Engineer: The target is a C_GCAxxG_C_C family protein from Victivallis: MKQASDFFHAEDNLNCAQSVLKYFDAPAAQIAEFKAFGGGRAPEGLCGALYAAKALLGDDRKFAELCSEFAARTEGALTCKELKGEVKFPCPACVNLAATLVEKYKEK

The starting design is a nanobody: EVQLVESGGGLVQAGGSLRLSCVASGITFNTFLSAWYRQPPGNERDWVATILGNLTLYADSVKGRFTVSRDNAKNTLYLQMNSLEPEDTATYYCWDDLNRIWGQGTLVTVSS

Co-folded model of the target and the binder:
Amino acid sequence: MKQASDFFHAEDNLNCAQSVLKYFDAPAAQIAEFKAFGGGRAPEGLCGALYAAKALLGDDRKFAELCSEFAARTEGALTCKELKGEVKFPCPACVNLAATLVEKYKEK
Amino acid sequence: EVQLVESGGGLVQAGGSLRLSCVASGITFNTFLSAWYRQPPGNERDWVATILGNLTLYADSVKGRFTVSRDNAKNTLYLQMNSLEPEDTATYYCWDDLNRIWGQGTLVTVSS
Repeated sequence: MKQASDFFHAEDNLNCAQSVLKYFDAPAAQIAEFKAFGGGRAPEGLCGALYAAKALLGDDRKFAELCSEFAARTEGALTCKELKGEVKFPCPACVNLAATLVEKYKEK
Repeated sequence: EVQLVESGGGLVQAGGSLRLSCVASGITFNTFLSAWYRQPPGNERDWVATILGNLTLYADSVKGRFTVSRDNAKNTLYLQMNSLEPEDTATYYCWDDLNRIWGQGTLVTVSS
């Protein structure tokens, strides 16, 4: 079975945000739109995988809970700068963690 | 030591407004993820709003009426509450996700 990170920089050269969307079979137009949100370019420098998670959940409460749980696993880091710099939490791990949490919170 | 201190609560008539503040001392407030919760009398603490940088998230019951904001230079989190309803009566707490600490709470009572 594929992990979400299997799409990261693979055949289609997807970024973190696109990889999460692809894992959940989002519409191709949405995946293309999210090329703009990789590399720390999501609002407030947010991790692109988390920004994709926001779009997939569509629910403020679920996203707030997902972010808190993500931060618990990353020593409070939610932005690309924090994750890559101080915490050294690599992009494939961010993609897989975000995808796992989307699966968890979509079922609620 | 390390504290979050809420202020701005009080008694207000339905339809009124209040602005709550939460000041962190002893530490730098988490500049990215902060939240407000509330506990109505006799009920459990429930989520109200979260701020992630400039992104804001709201419980459905307060969306359009409440605004969360933050002044990082003042180490302060705000909650602007408009169009208050009796159902908004609760003790309001701020939450810092990084340090996983609560404030002491500030009571808001909305009368008809």

How does it sit?

Analyst: Every structure and outcome here is a computed expectation, and real binding may differ. Numbering is sequential along each chain, not by an antibody scheme. The binder's W47, L52, L57 and D97 line a target helix running from D60 to S68, while CDR1's F32 reaches the target's loops. Binder D46 and K63 form salt bridges with target R61 and D60, respectively.

Engineer: The first round makes F32H, L33V and T56S. F32 rests on target E44, L46, L78 and T79, L33 on C67 and L78, and T56 grazes D60. Do you estimate that binding strengthens, weakens or holds?

Analyst: It weakens, by this estimate. H32 packs only on target G76, V33 just brushes S68 and L78, and S56 has no lasting contact. Lost hydrophobic cover around target L78 is a likely cause.

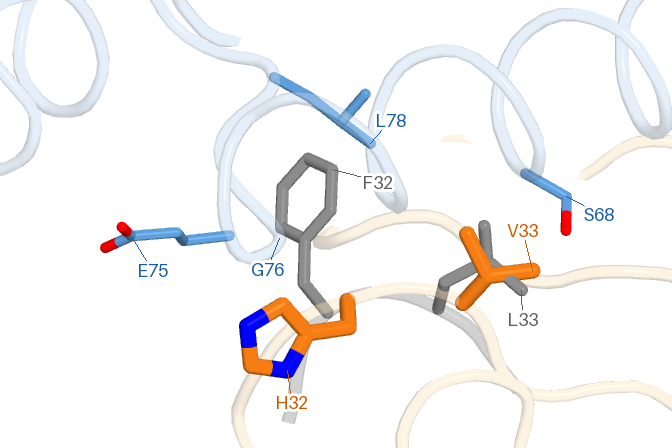
F32H and L33V near target S68, E75, G76 and L78, with the old binder laid onto the new pose, old side chains gray, new ones orange and target residues blue. These views use one predicted model apiece and draw its polar contacts as dashes; only those that persist from model to model count as bonds in the text.

Engineer: From the start again come F32L, L33Y and L57I. The CDR2 residue L57 lies against target D60, F63 and A64. A better or a worse binder?

Analyst: A far worse one, as predicted. No reliable pose emerges, so contacts cannot tell us which edit is responsible.

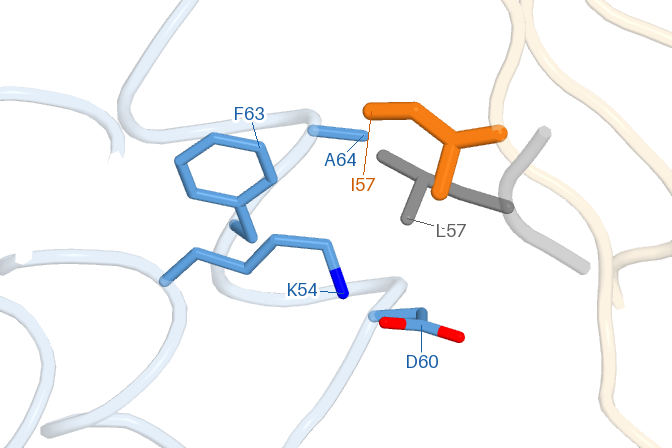
L57I beside target K54, D60, F63 and A64.

Engineer: Could L57F with Y58I weaken the interaction? Both sit by the helix, where Y58 makes a backbone hydrogen bond to target D60.

Analyst: Yes, it likely weakens it greatly, and the binder cannot be placed with confidence. Isoleucine could in principle keep a backbone bond, so the trouble may be shape, perhaps phenylalanine crowding the helix.

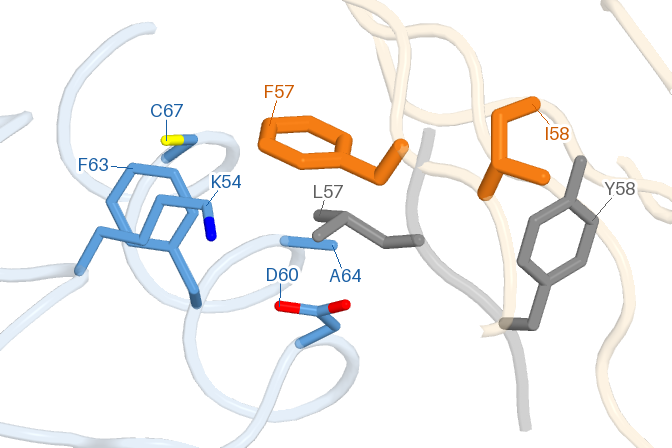
L57F and Y58I near target D60, F63, A64 and C67.

Engineer: Next are L33G, L52I and Y58R. L33 and L52 share target C67, L52 also meets F63, and Y58 bonds to D60. Which direction does binding move?

Analyst: Sharply downward, in the prediction. The pose shifts: I52 meets target C67, S68 and L78, but G33 and R58 hardly reach the target. Binder D46 loses its salt bridge, F32 leaves target L78 and T79, and the binder's own D60 nears the like-charged target D60. Removing the side chain at 33 may let the interface slide.

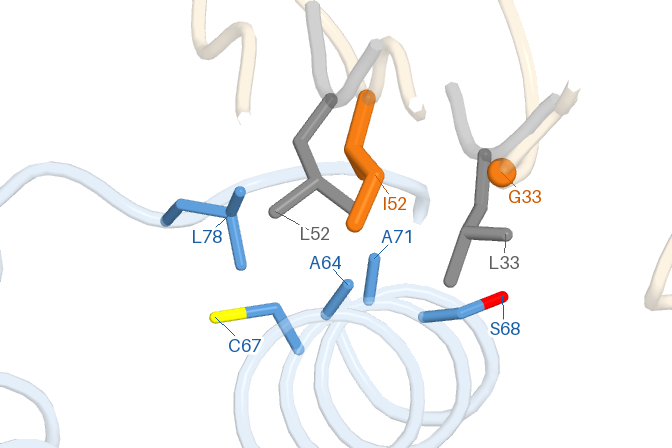
L52I and L33G near target C67, S68 and L78, with the old binder laid onto the new pose.

Engineer: Characterise F32V, G53D and A59I. F32 covers the target's loops, while G53 and A59 lightly touch target E44 and R61, respectively.

Analyst: Very unfavourable: predicted binding suffers, with no dependable pose. Aspartate might repel target E44, and valine offers less surface than phenylalanine, but neither is tested alone.

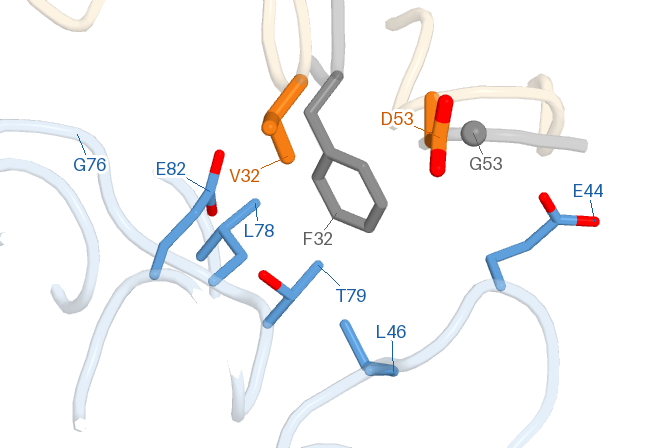
F32V and G53D near target E44, L46, L78 and T79.

Engineer: Should I prioritize F32L, L33Y and L57R? They replace the residues packing around target L78 and F63.

Analyst: No, expected binding falls steeply, and the placement is again uncertain. Burying a charge against target F63 could be costly, though this round shares its CDR1 edits with the second, so the cause stays open.

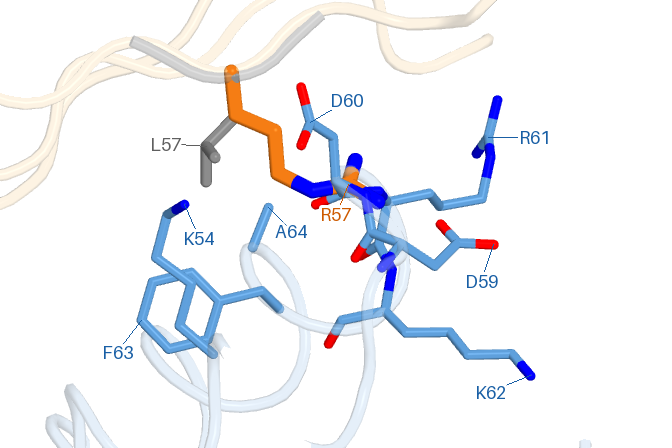
L57R near target D60, R61, F63 and A64, with the variant laid onto the earlier design's pose.

Engineer: What is your estimate for F32R with G53I? F32 packs on the target's loops, and G53 only skims target E44.

Analyst: Binding strengthens, by this estimate, and this becomes the running best. R32 forms a salt bridge with target E82 and a hydrogen bond to the G76 backbone. I53 packs on target E44 and T79, which F32 used to cover, and L33 gains target S68. The edits look complementary: one reaches an acidic patch while the other takes over some packing.

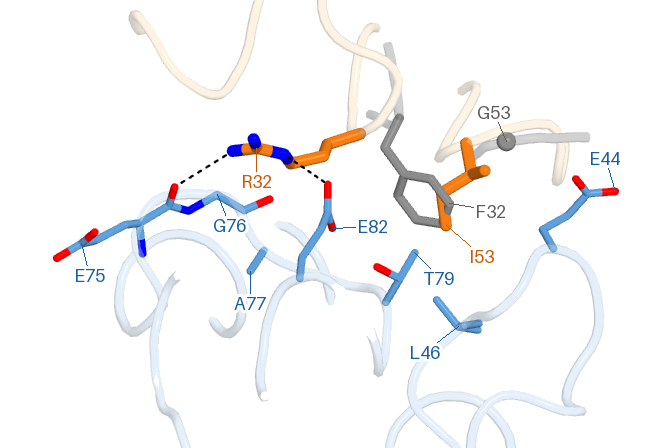
F32R and G53I near target E44, G76, T79 and E82.

Engineer: Keeping those, the next round adds L52P and Y58F. L52 now lies on target C67 and L78, and Y58 still bonds to D60. Better or worse?

Analyst: Much worse, the prediction says, and no trustworthy pose remains. Proline restricts the backbone and may distort CDR2, although the lost tyrosine hydroxyl cannot be ruled out.

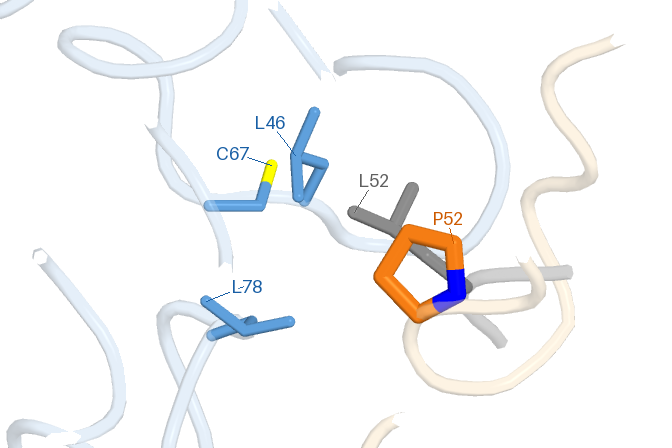
L52P beside target L46, C67 and L78.

Engineer: Could R32N, L55R and Y58W weaken it? R32 holds target G76 and E82, L55 leans on K54, and Y58 bonds to D60.

Analyst: Yes, probably severely, and the docking is unresolved. Asparagine cannot form the salt bridge, and arginine at 55 would put positive charge beside target K54. Either might contribute, as might tryptophan's bulk.

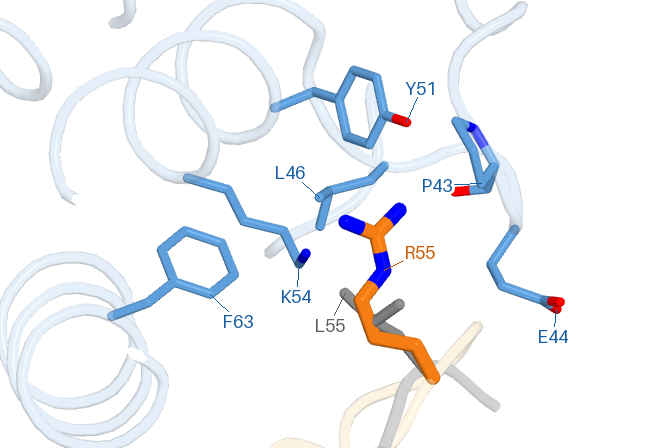
L55R near target E44, L46 and K54, with the variant laid onto the earlier design's pose.

Engineer: Which way does binding go with R32M, L52W and I53H? R32 pairs with target E82, L52 covers C67 and L78, and I53 covers E44 and T79.

Analyst: Nowhere much; predicted binding stays about flat, so the running best stands. M32 has no persistent contact, and binder N54's hydrogen bond to target E44 and L55's packing on K54 disappear. However, H53 keeps target E44, and W52 spreads over E44, L46, L78 and T79, the patch F32 originally covered. That broad ring may offset the losses.

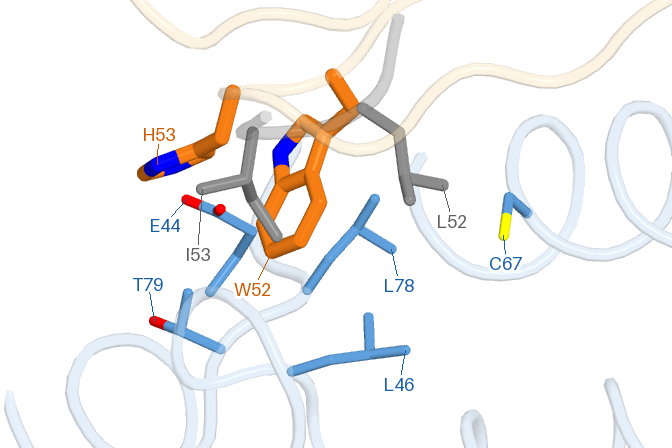
L52W and I53H near target E44, L46, L78 and T79.

Engineer: Characterise N54F, D97T and L98A. N54 hydrogen-bonds to target E44; in CDR3, D97 bonds to S68 and L98 grazes E75 and G76.

Analyst: Strongly unfavourable, as modelled. F54 still packs on target E44 and bonds to it through the backbone, but T97 scarcely reaches S68 and A98 has no regular contact. Binder L33 also loses target S68, and I53 loses T79. Aspartate is a good acceptor for a serine hydroxyl, so losing that bond plausibly matters.

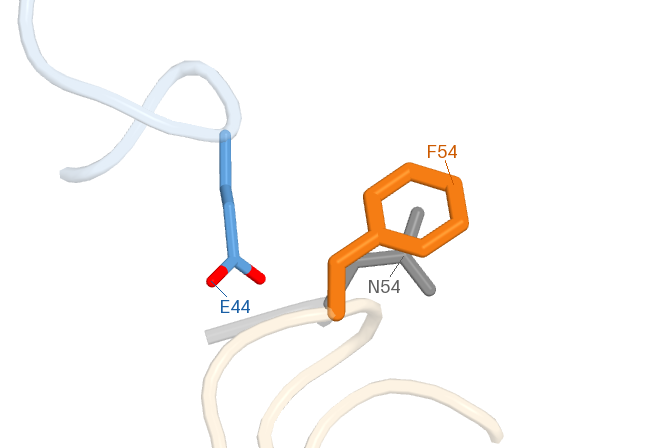
N54F beside target E44.

Engineer: Should I prioritize R32L, L52D and L57Q? The old residues engage target E82, C67 with L78, and F63 with A64, respectively.

Analyst: No, predicted binding drops a long way, without a credible pose. The edits remove a salt bridge and put polar groups against largely nonpolar surfaces, where shedding water is probably poorly repaid.

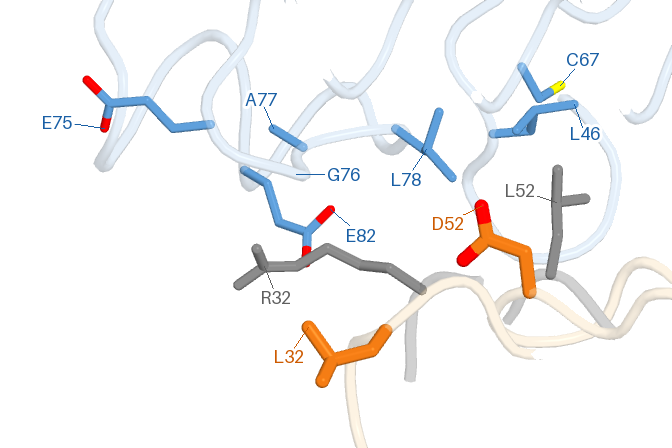
R32L and L52D near target C67, G76, L78 and E82, with the variant laid onto the earlier design's pose.

Engineer: Your estimate for L52Y, L55A and D97H? L52 touches target C67 and L78, L55 touches K54, and D97 bonds to S68.

Analyst: Binding weakens greatly, by this estimate, and the pose is uncertain. Size at 52 is a doubtful explanation, since tryptophan fitted there. Lost contacts at 55 or 97 are candidates.

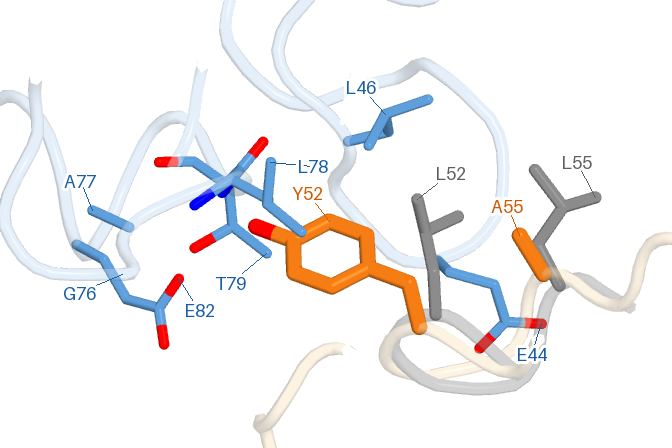
L52Y and L55A near target E44, L46, L78 and T79, with the variant laid onto the earlier design's pose.

Engineer: Now L33Y, L52I and N99R. L33 packs on target C67 and S68, L52 on C67 and L78, and N99 has no steady partner. Better or worse?

Analyst: A better binder, by prediction, and the new running best. Y33 hydrogen-bonds to the target's A64 backbone and packs on A64, C67, S68 and L78. I52 keeps leucine's contacts, and R99 stays unengaged. Tyrosine spanning helix and loop is the likeliest reason, though it is not isolated. L33Y and L52I each appeared in much poorer designs, so the accompanying residues seem to matter.

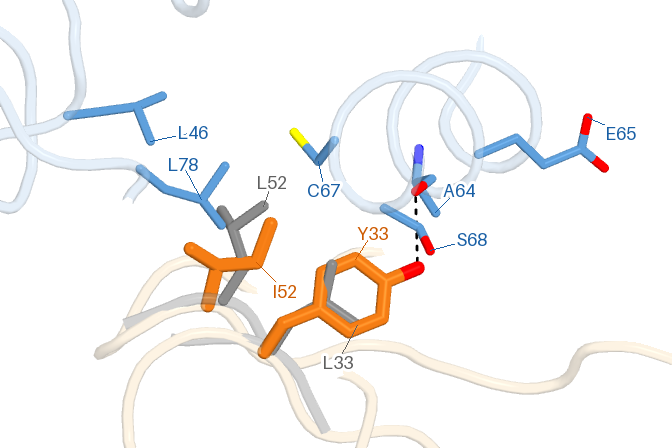
L33Y and L52I near target A64, C67, S68 and L78.

Engineer: On that design, could I52F and Y58N weaken the interaction? I52 sits on target C67 and L78, and Y58 bonds to D60.

Analyst: Unlikely; it should stay similar, and the running best is unchanged. F52 keeps the packing and N58 the backbone bond, so tyrosine seems dispensable at 58 here. Binder L55 gains target E44 and L46, perhaps balancing R32's lost G76 bond and E82 packing, and Y33's lost L78 contact.

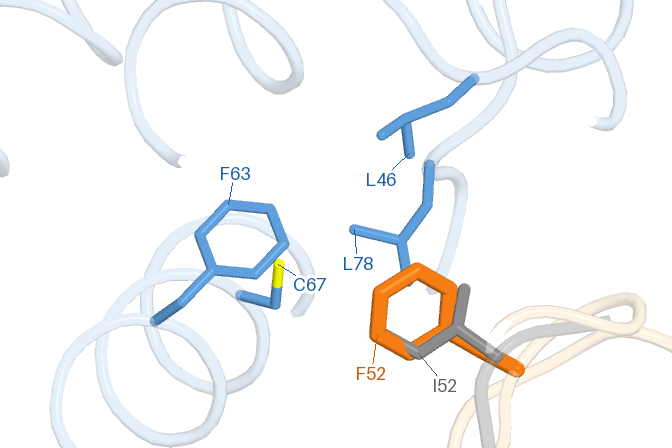
I52F beside target L46, F63, C67 and L78.

Engineer: Which direction with L55G, L57I and Y58F? L55 rests on target K54, L57 on D60, F63 and A64, and Y58 bonds to D60.

Analyst: Far downward, as computed, with no convincing pose. Glycine removes packing and loosens the loop, while isoleucine's branch near the backbone may fit the helix poorly. Their shares cannot be separated.

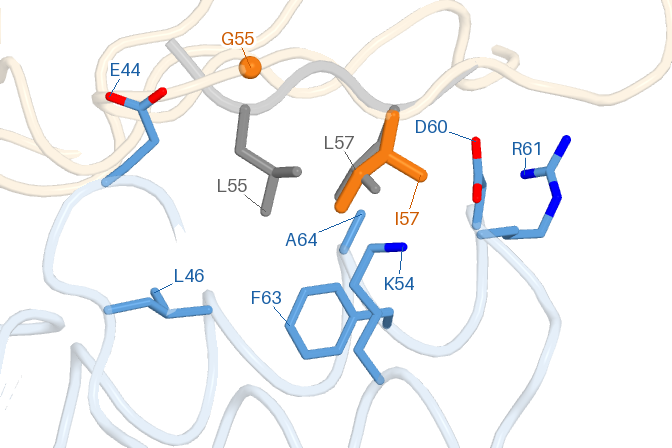
L57I and L55G near target K54, D60, F63 and A64, with the variant laid onto the earlier design's pose.

Engineer: Which design is best overall?

Analyst: The one carrying F32R, L33Y, L52I, G53I and N99R: EVQLVESGGGLVQAGGSLRLSCVASGITFNTRYSAWYRQPPGNERDWVATIIINLTLYADSVKGRFTVSRDNAKNTLYLQMNSLEPEDTATYYCWDDLRRIWGQGTLVTVSS

It is predicted to bind far better than the start, with a confidently modelled interface. Its R32 also reaches target E86 and the E75 backbone.

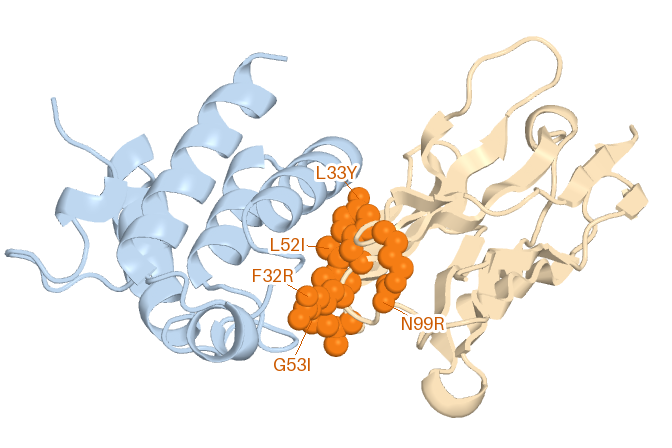
The whole final complex, with the target pale blue, the binder pale orange and side chains that differ from the start as orange spheres.

Engineer: What does this target want from a binder?

Analyst: The predictions favor arginine at binder position 32 for target E82 and E86, tyrosine at 33 between helix and loop, and hydrophobic side chains at 52 for C67 and L78 and at 53 for E44 and T79. They favor keeping binder D46, W47, L57, K63 and D97 along the helix, N54 by target E44, L55 by target K54, and the backbone bond from 58 to target D60.

Avoid shrinking 33, proline or aspartate at 52, aspartate at 53, and replacing L55, L57 or D97. Each came only in poorer designs, but always alongside other edits, so these cautions are inferences.